Interviewer: A phenylalanine on a target helix meets a cluster of greasy binder side chains at this site. The target is VasD, a type VI secretion system protein from Rhodocyclales: MMRVTQRSLLSAGFCLMLAACGGKALAPPPPPTIVQLAVSADAGVNPDAKGRATPVVVRYYLLGNAGPFEAADFFSLFDGDEKALGATMVSREEVTLRPGDSVSSRLAPMQEAKALGVFVAFRDPNKTQWRAVVPVPANKTTAYKVSVLRDRVTITPAP

The starting minibinder, 63 residues long, is: MFEELIKSKETRKILRKILRDRANEVWERRYDKDRYGNDPETMAELVSVIRQLYLIDQQDAAE

Modelled complex:
Amino acid sequence: MMRVTQRSLLSAGFCLMLAACGGKALAPPPPPTIVQLAVSADAGVNPDAKGRATPVVVRYYLLGNAGPFEAADFFSLFDGDEKALGATMVSREEVTLRPGDSVSSRLAPMQEAKALGVFVAFRDPNKTQWRAVVPVPANKTTAYKVSVLRDRVTITPAP
Amino acid sequence: MFEELIKSKETRKILRKILRDRANEVWERRYDKDRYGNDPETMAELVSVIRQLYLIDQQDAAE
Repeated sequence: MMRVTQRSLLSAGFCLMLAACGGKALAPPPPPTIVQLAVSADAGVNPDAKGRATPVVVRYYLLGNAGPFEAADFFSLFDGDEKALGATMVSREEVTLRPGDSVSSRLAPMQEAKALGVFVAFRDPNKTQWRAVVPVPANKTTAYKVSVLRDRVTITPAP
Repeated sequence: MFEELIKSKETRKILRKILRDRANEVWERRYDKDRYGNDPETMAELVSVIRQLYLIDQQDAAE
């Protein structure tokens, strides 16, 4: 059966043809910018009035410029982020985390991204730190831990 | 107008209880395991409830 072999040969031939057509052969392109996230929600996250932990919406933004994200208020991000961030929003992903949940994400933007912004729709924006932002190095794979705690969010380097 | 209503401390106490109960109902609907996803109507209701509670808290802090 030559189907898998033929596809492998075509793929290898295609890669060789692209390398041969690369002009300045042997100069590799810059590495892509990749962000890997490990996101977790504390078991006591987002408590209601009776102190019971509740689920929370988490958005991660890759940003060409952190300024609009840092200047936006809670509600302009929550229900108007496309207008608030405009062209600075390179990508957006949204997850819902129950208390104690963990998820992973891999972000590979097609455009230049300079910052990772994390927004958390806590029940009480007056009493929470619902936003965090860190710079993103270009042309590297960078790993972050995003911790959604009882009433704040943090972004730290992952080992 | 909601902002005028919440100038009364007694009205804020009543509205806070009602809005907290409504928030819990909306949260349960938004986070139903079988209905995870982008539901614009539930999301708009969640934003509305959070915004109203936010304004009540701001009024309390101003007094």

How should we read the comparisons?

Designer: Every structure and binding effect here is a model's prediction, and none is an experimental finding. Mutations are always in the binder, and each mutant is compared with the working design, the best so far.

Interviewer: Leu46, in binder helix 3, rests on that phenylalanine, target Phe78. What does Leu46Phe do to the strength of the complex?

Designer: Weakens it, in the prediction. No reliable pose emerges, so I can only infer that the ring is too bulky here.

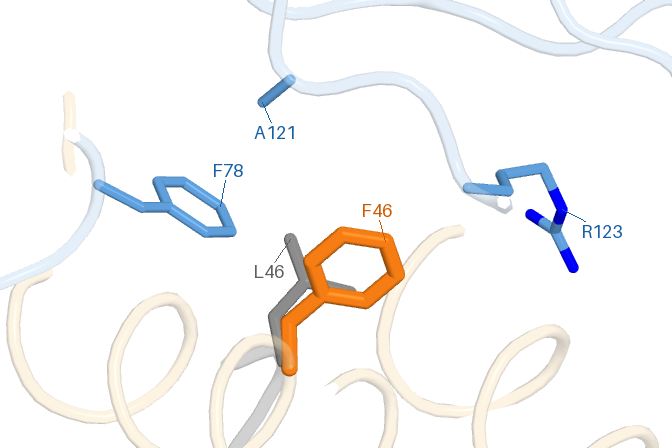
Leu46Phe beside target Phe78, Ala121 and Arg123, with the old side chain gray, the new one orange and the target's residues blue. These views use one predicted model apiece and draw its polar contacts as dashes; the discussion ignores those that don't recur across predictions.

Interviewer: Its neighbor Val47 touches target Phe78 and Asp79. Does Val47Arg help or hurt?

Designer: It is predicted to hurt. Arginine could in principle pair with the aspartate, but the binder's placement becomes uncertain. A long, charged side chain may not fit beside the ring.

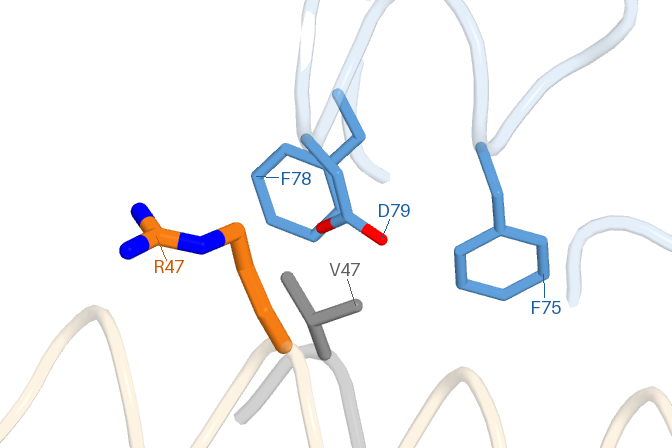
Val47Arg with target Phe75, Phe78 and Asp79.

Interviewer: In helix 2, Arg20 lies against target Ala49, and Tyr31 against target Thr96. Is Arg20Ser with Tyr31Ile likely to harm binding?

Designer: No, likely very beneficial, and this becomes the working design. Ser20 hydrogen-bonds to target Arg123, including through backbone. Ile31 touches target Pro55, Thr96 and Arg98, and binder Arg30 gains a hydrogen bond to Thr96. Removing a positive charge near Arg123 may help, but this pair cannot separate the credit.

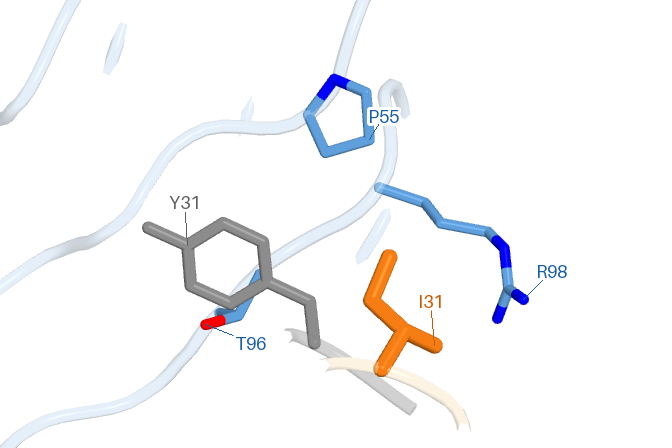
Tyr31Ile with target Pro55, Thr96 and Arg98, the old binder laid onto the new pose.

Interviewer: Tyr36, in the binder's loop, covers target Val95 and Val103. What does Tyr36Glu do to the complex?

Designer: Weakens it, as modelled. Glu36 only grazes target Glu94. Binder Asp32 loses its salt bridge to target Arg98, and binder Arg35 its links to target Thr96 and Asp101. An acid is probably a poor cover for valines.

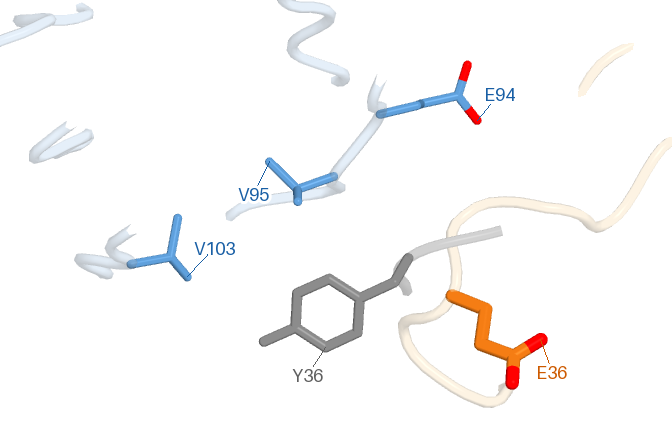
Tyr36Glu with target Glu94, Val95 and Val103.

Interviewer: Back to Val47, against target Phe78 and Asp79. Does Val47Leu help or hurt?

Designer: It hurts predicted binding badly. Leucine keeps both partners and reaches target Phe75, but binder Ile50 comes away from target Arg123. Together with the arginine result, this suggests there is little room for a longer side chain.

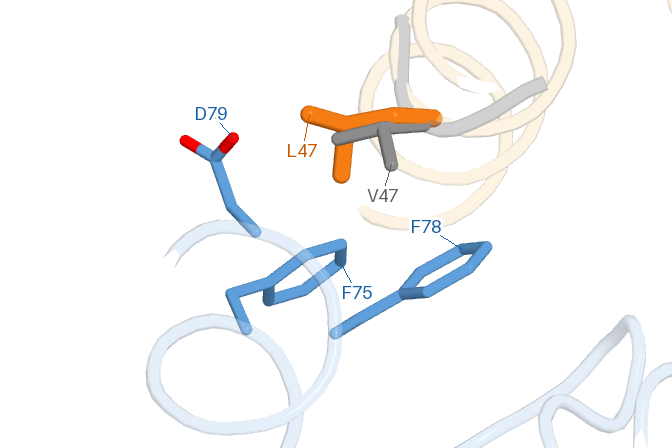
Val47Leu with target Phe75, Phe78 and Asp79.

Interviewer: Ile31 touches target Pro55, Thr96 and Arg98. Binder loop residue Arg35 sits near Arg98, bonds backbone to backbone with Thr96 and pairs with target Asp101. Is Ile31Arg with Arg35Trp likely to be harmful?

Designer: Yes, likely very harmful. There is no trustworthy pose to explain why, and either mutation or both could be responsible.

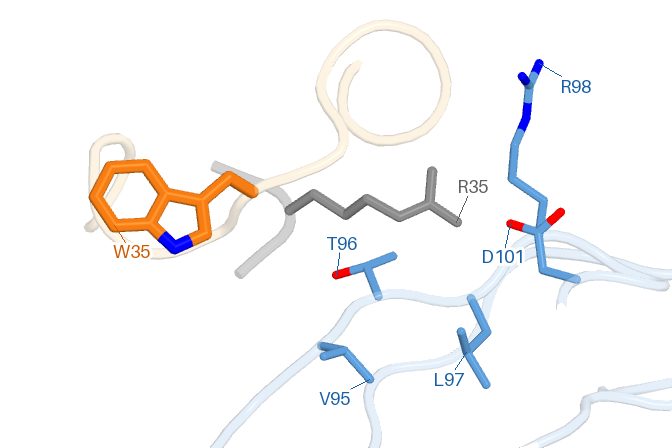
Arg35Trp with target Val95, Thr96, Leu97, Arg98 and Asp101.

Interviewer: Ala23, in helix 2, just brushes target Arg123. What does Ala23Lys do to binding strength?

Designer: Greatly weakens it, by the prediction. Lysine hydrogen-bonds to the backbone of Arg123 but brings two positive charges together. Binder Ser20 loses its backbone bond to that arginine, and binder Ile50 loses touch with it. Repulsion or crowding probably outweighs the new bond.

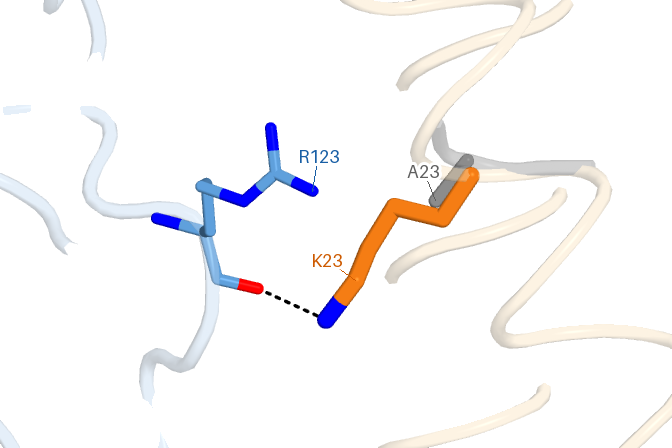
Ala23Lys with target Arg123, the old binder laid onto the new pose.

Interviewer: Leu46 still rests on target Phe78. Does Leu46Met help or hurt?

Designer: It hurts in the model. Methionine touches target Val57 instead. Binder Arg30 and Ile50 gain contacts with target Thr96 and Phe74 respectively, while binder Trp27 leaves target Arg123. Since phenylalanine also fares worse, leucine's particular shape seems to matter.

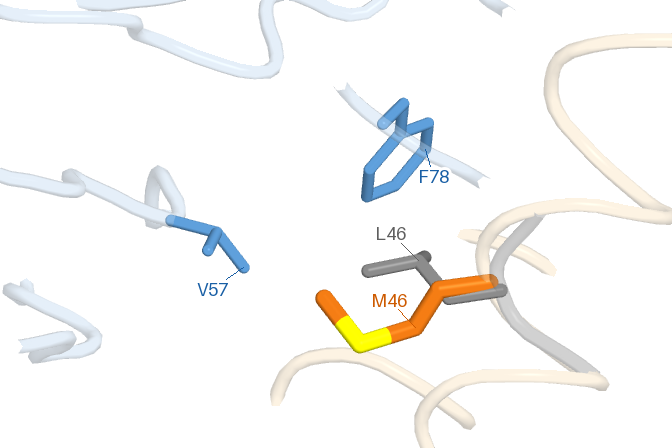
Leu46Met with target Val57 and Phe78.

Interviewer: Trp27, in helix 2, lies against target Pro55 and Arg123. Is Trp27Leu likely to harm binding?

Designer: No, likely beneficial, and it joins the working design. Leucine keeps only the Pro55 contact, and binder Asp32 loses its salt bridge to target Arg98. The contacts don't explain the gain, though a smaller side chain may settle more easily.

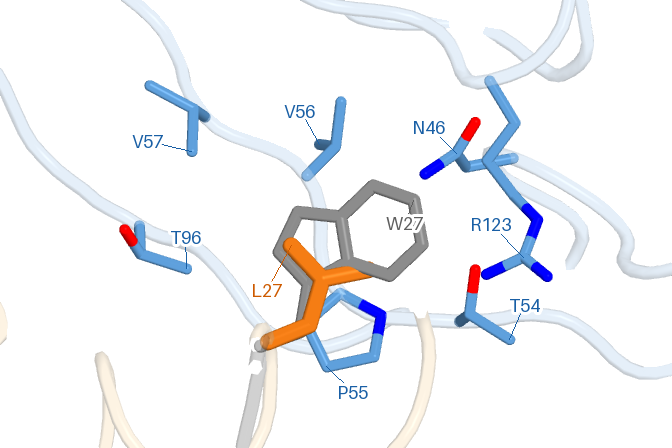
Trp27Leu with surrounding target residues, including Pro55, Val57 and Arg123.

Interviewer: Ser20 hydrogen-bonds to target Arg123. What does Ser20Trp do to the complex?

Designer: It is expected to weaken it. Tryptophan meets target Asp48 and keeps the backbone bond to Arg123, but loses the other hydrogen bond. Binder Ile31 reaches target Leu97 and the Asp32 salt bridge returns, yet a small polar residue seems to be worth more.

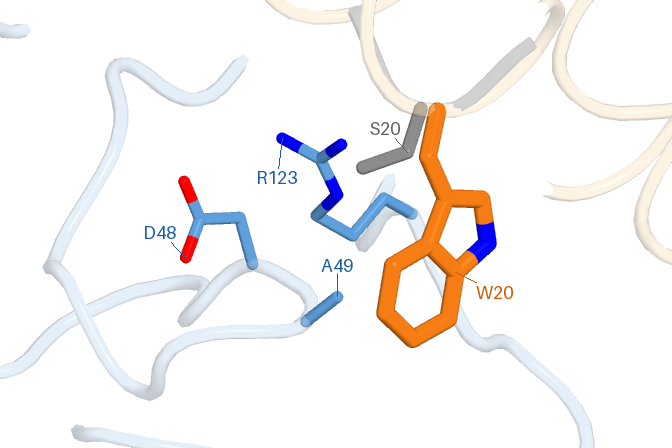
Ser20Trp with target Asp48, Ala49 and Arg123.

Interviewer: Arg35 bonds to target Thr96 and Asp101. Arg51, in helix 3, leans on target Phe75 and pairs with target Asp79. Does Arg35Ala with Arg51Leu help or hurt?

Designer: Neither, as computed, so neither is kept. Ala35 has no lasting contact, Leu51 retains only Phe75, and binder Arg30 settles against Thr96. Those salt bridges may be dispensable, or the mutations may offset each other.

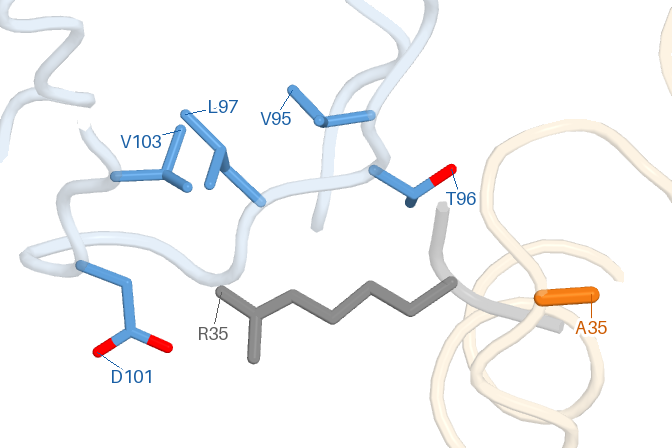
Arg35Ala with target Val95, Thr96, Leu97, Asp101 and Val103.

Interviewer: Tyr54, in helix 3, touches target Phe75, Pro125 and Asn126. Is Tyr54Phe likely to be harmful?

Designer: No, likely neutral, and tyrosine stays. Phenylalanine has the same partners, suggesting that the hydroxyl adds little.

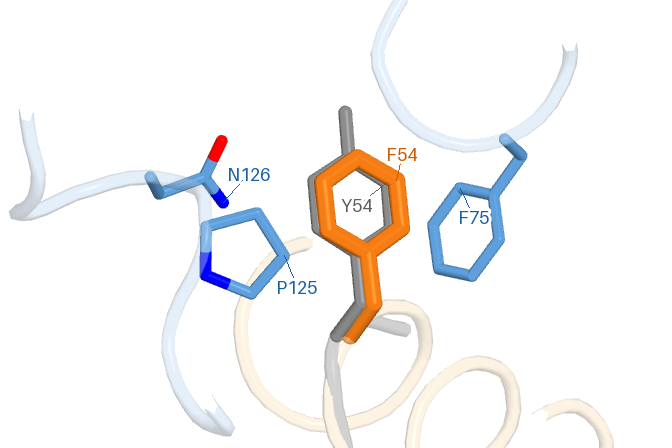
Tyr54Phe with target Phe75, Pro125 and Asn126.

Interviewer: Asn24, in helix 2, hydrogen-bonds to target Asp48 and Arg123. What does Asn24Asp do to binding strength?

Designer: Nothing notable is predicted, so asparagine stays. Aspartate forms a salt bridge with Arg123 but presses against the negative Asp48. Attraction and repulsion plausibly cancel.

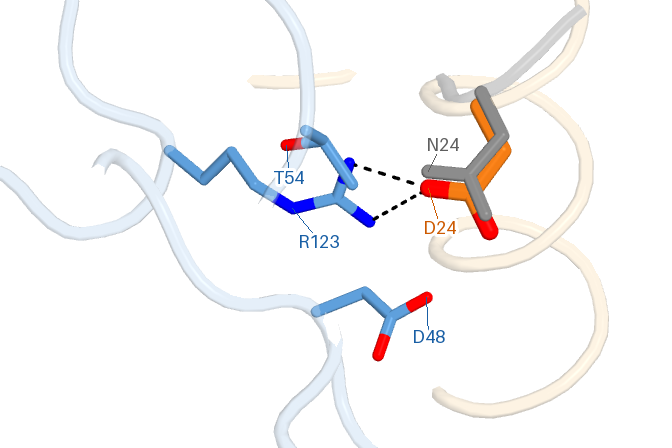
Asn24Asp with target Asp48, Thr54 and Arg123.

Interviewer: Ile31 sits against target Pro55, Thr96 and Arg98. Does Ile31Tyr, restoring the starting residue, help or hurt?

Designer: It helps predicted binding and enters the working design. Tyrosine lies along target Thr96, Leu97 and Arg98 and hydrogen-bonds to target Asp101, which isoleucine's side chain cannot do. Binder Glu28, Asp32 and Arg35 gain contacts with Pro55, Arg98 and Thr96 respectively. This hints that Arg20Ser drove the earlier paired gain, although position 27 has changed since.

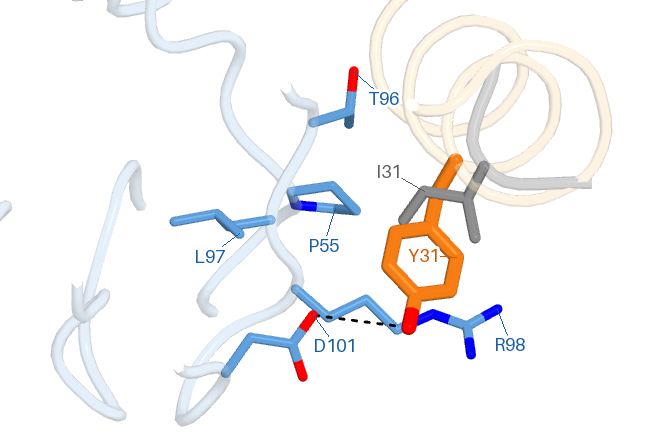
Ile31Tyr with target Pro55, Thr96, Leu97, Arg98 and Asp101.

Interviewer: Tyr31 and Arg35 now both engage target Thr96 and Asp101. Is Tyr31Arg with Arg35Val likely to harm binding?

Designer: Yes, likely harmful. Arg31 bonds to the Thr96 backbone and pairs with Asp101, but lies against the positive target Arg98. Val35 hardly reaches Thr96, while binder Met43 gains target Val57. Repulsion, lost loop bonds or both could be the cost.

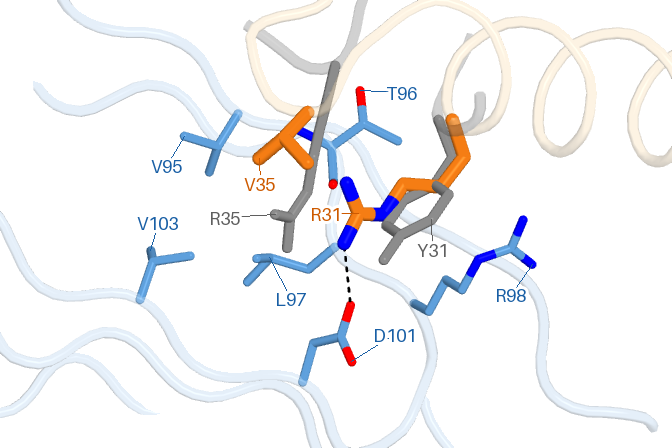
Tyr31Arg and Arg35Val with target residues including Thr96, Arg98 and Asp101.

Interviewer: Arg35 holds the backbone of target Thr96 and pairs with target Asp101. What does Arg35Trp alone do to the complex?

Designer: Weakens it, in the model. Tryptophan finds no stable partner and binder Tyr36 leaves target Val95, although binder Arg30 and Met43 gain contacts with target Thr96 and Val57. Since alanine is tolerated here in a paired mutant, bulk disturbing the loop may matter more than the lost salt bridge.

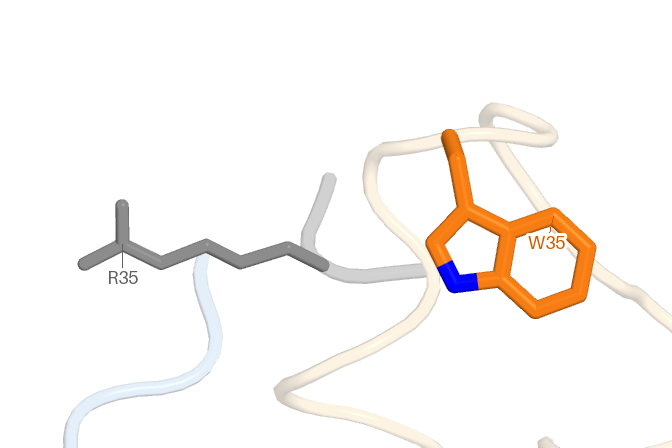
Arg35Trp, with the old binder laid onto the new pose.

Interviewer: Which design comes out best overall?

Designer: The one carrying Arg20Ser and Trp27Leu, with tyrosine back at 31. It is predicted to bind far better than the start, with a confidently modelled interface: MFEELIKSKETRKILRKILSDRANEVLERRYDKDRYGNDPETMAELVSVIRQLYLIDQQDAAE

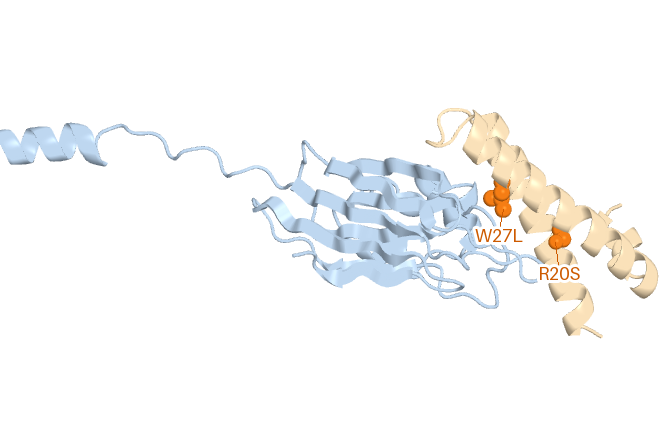
The whole final complex, target pale blue and binder pale orange, with the side chains changed by Arg20Ser and Trp27Leu as orange spheres.

Interviewer: So what does this target want from a binder?

Designer: The predictions favor closely fitted hydrophobic side chains over target Phe75 and Phe78. Helix 3 supplies Met43, Leu46, Val47, Ile50 and a ring at 54, either tyrosine or phenylalanine. On helix 2, they favor small, polar Ser20 and either asparagine or aspartate at 24 beside target Arg123, with Leu27 on target Pro55. Along the target stretch from Glu94 to Asp101, they favor tyrosines at binder positions 31 and 36, with Arg30, Asp32 and Arg35 adding salt bridges.

They argue against lengthening Val47, reshaping Leu46, placing lysine at 23 or glutamate at 36, and putting tryptophan at 20 or 35. An added contact often comes with weaker predicted binding when it displaces others.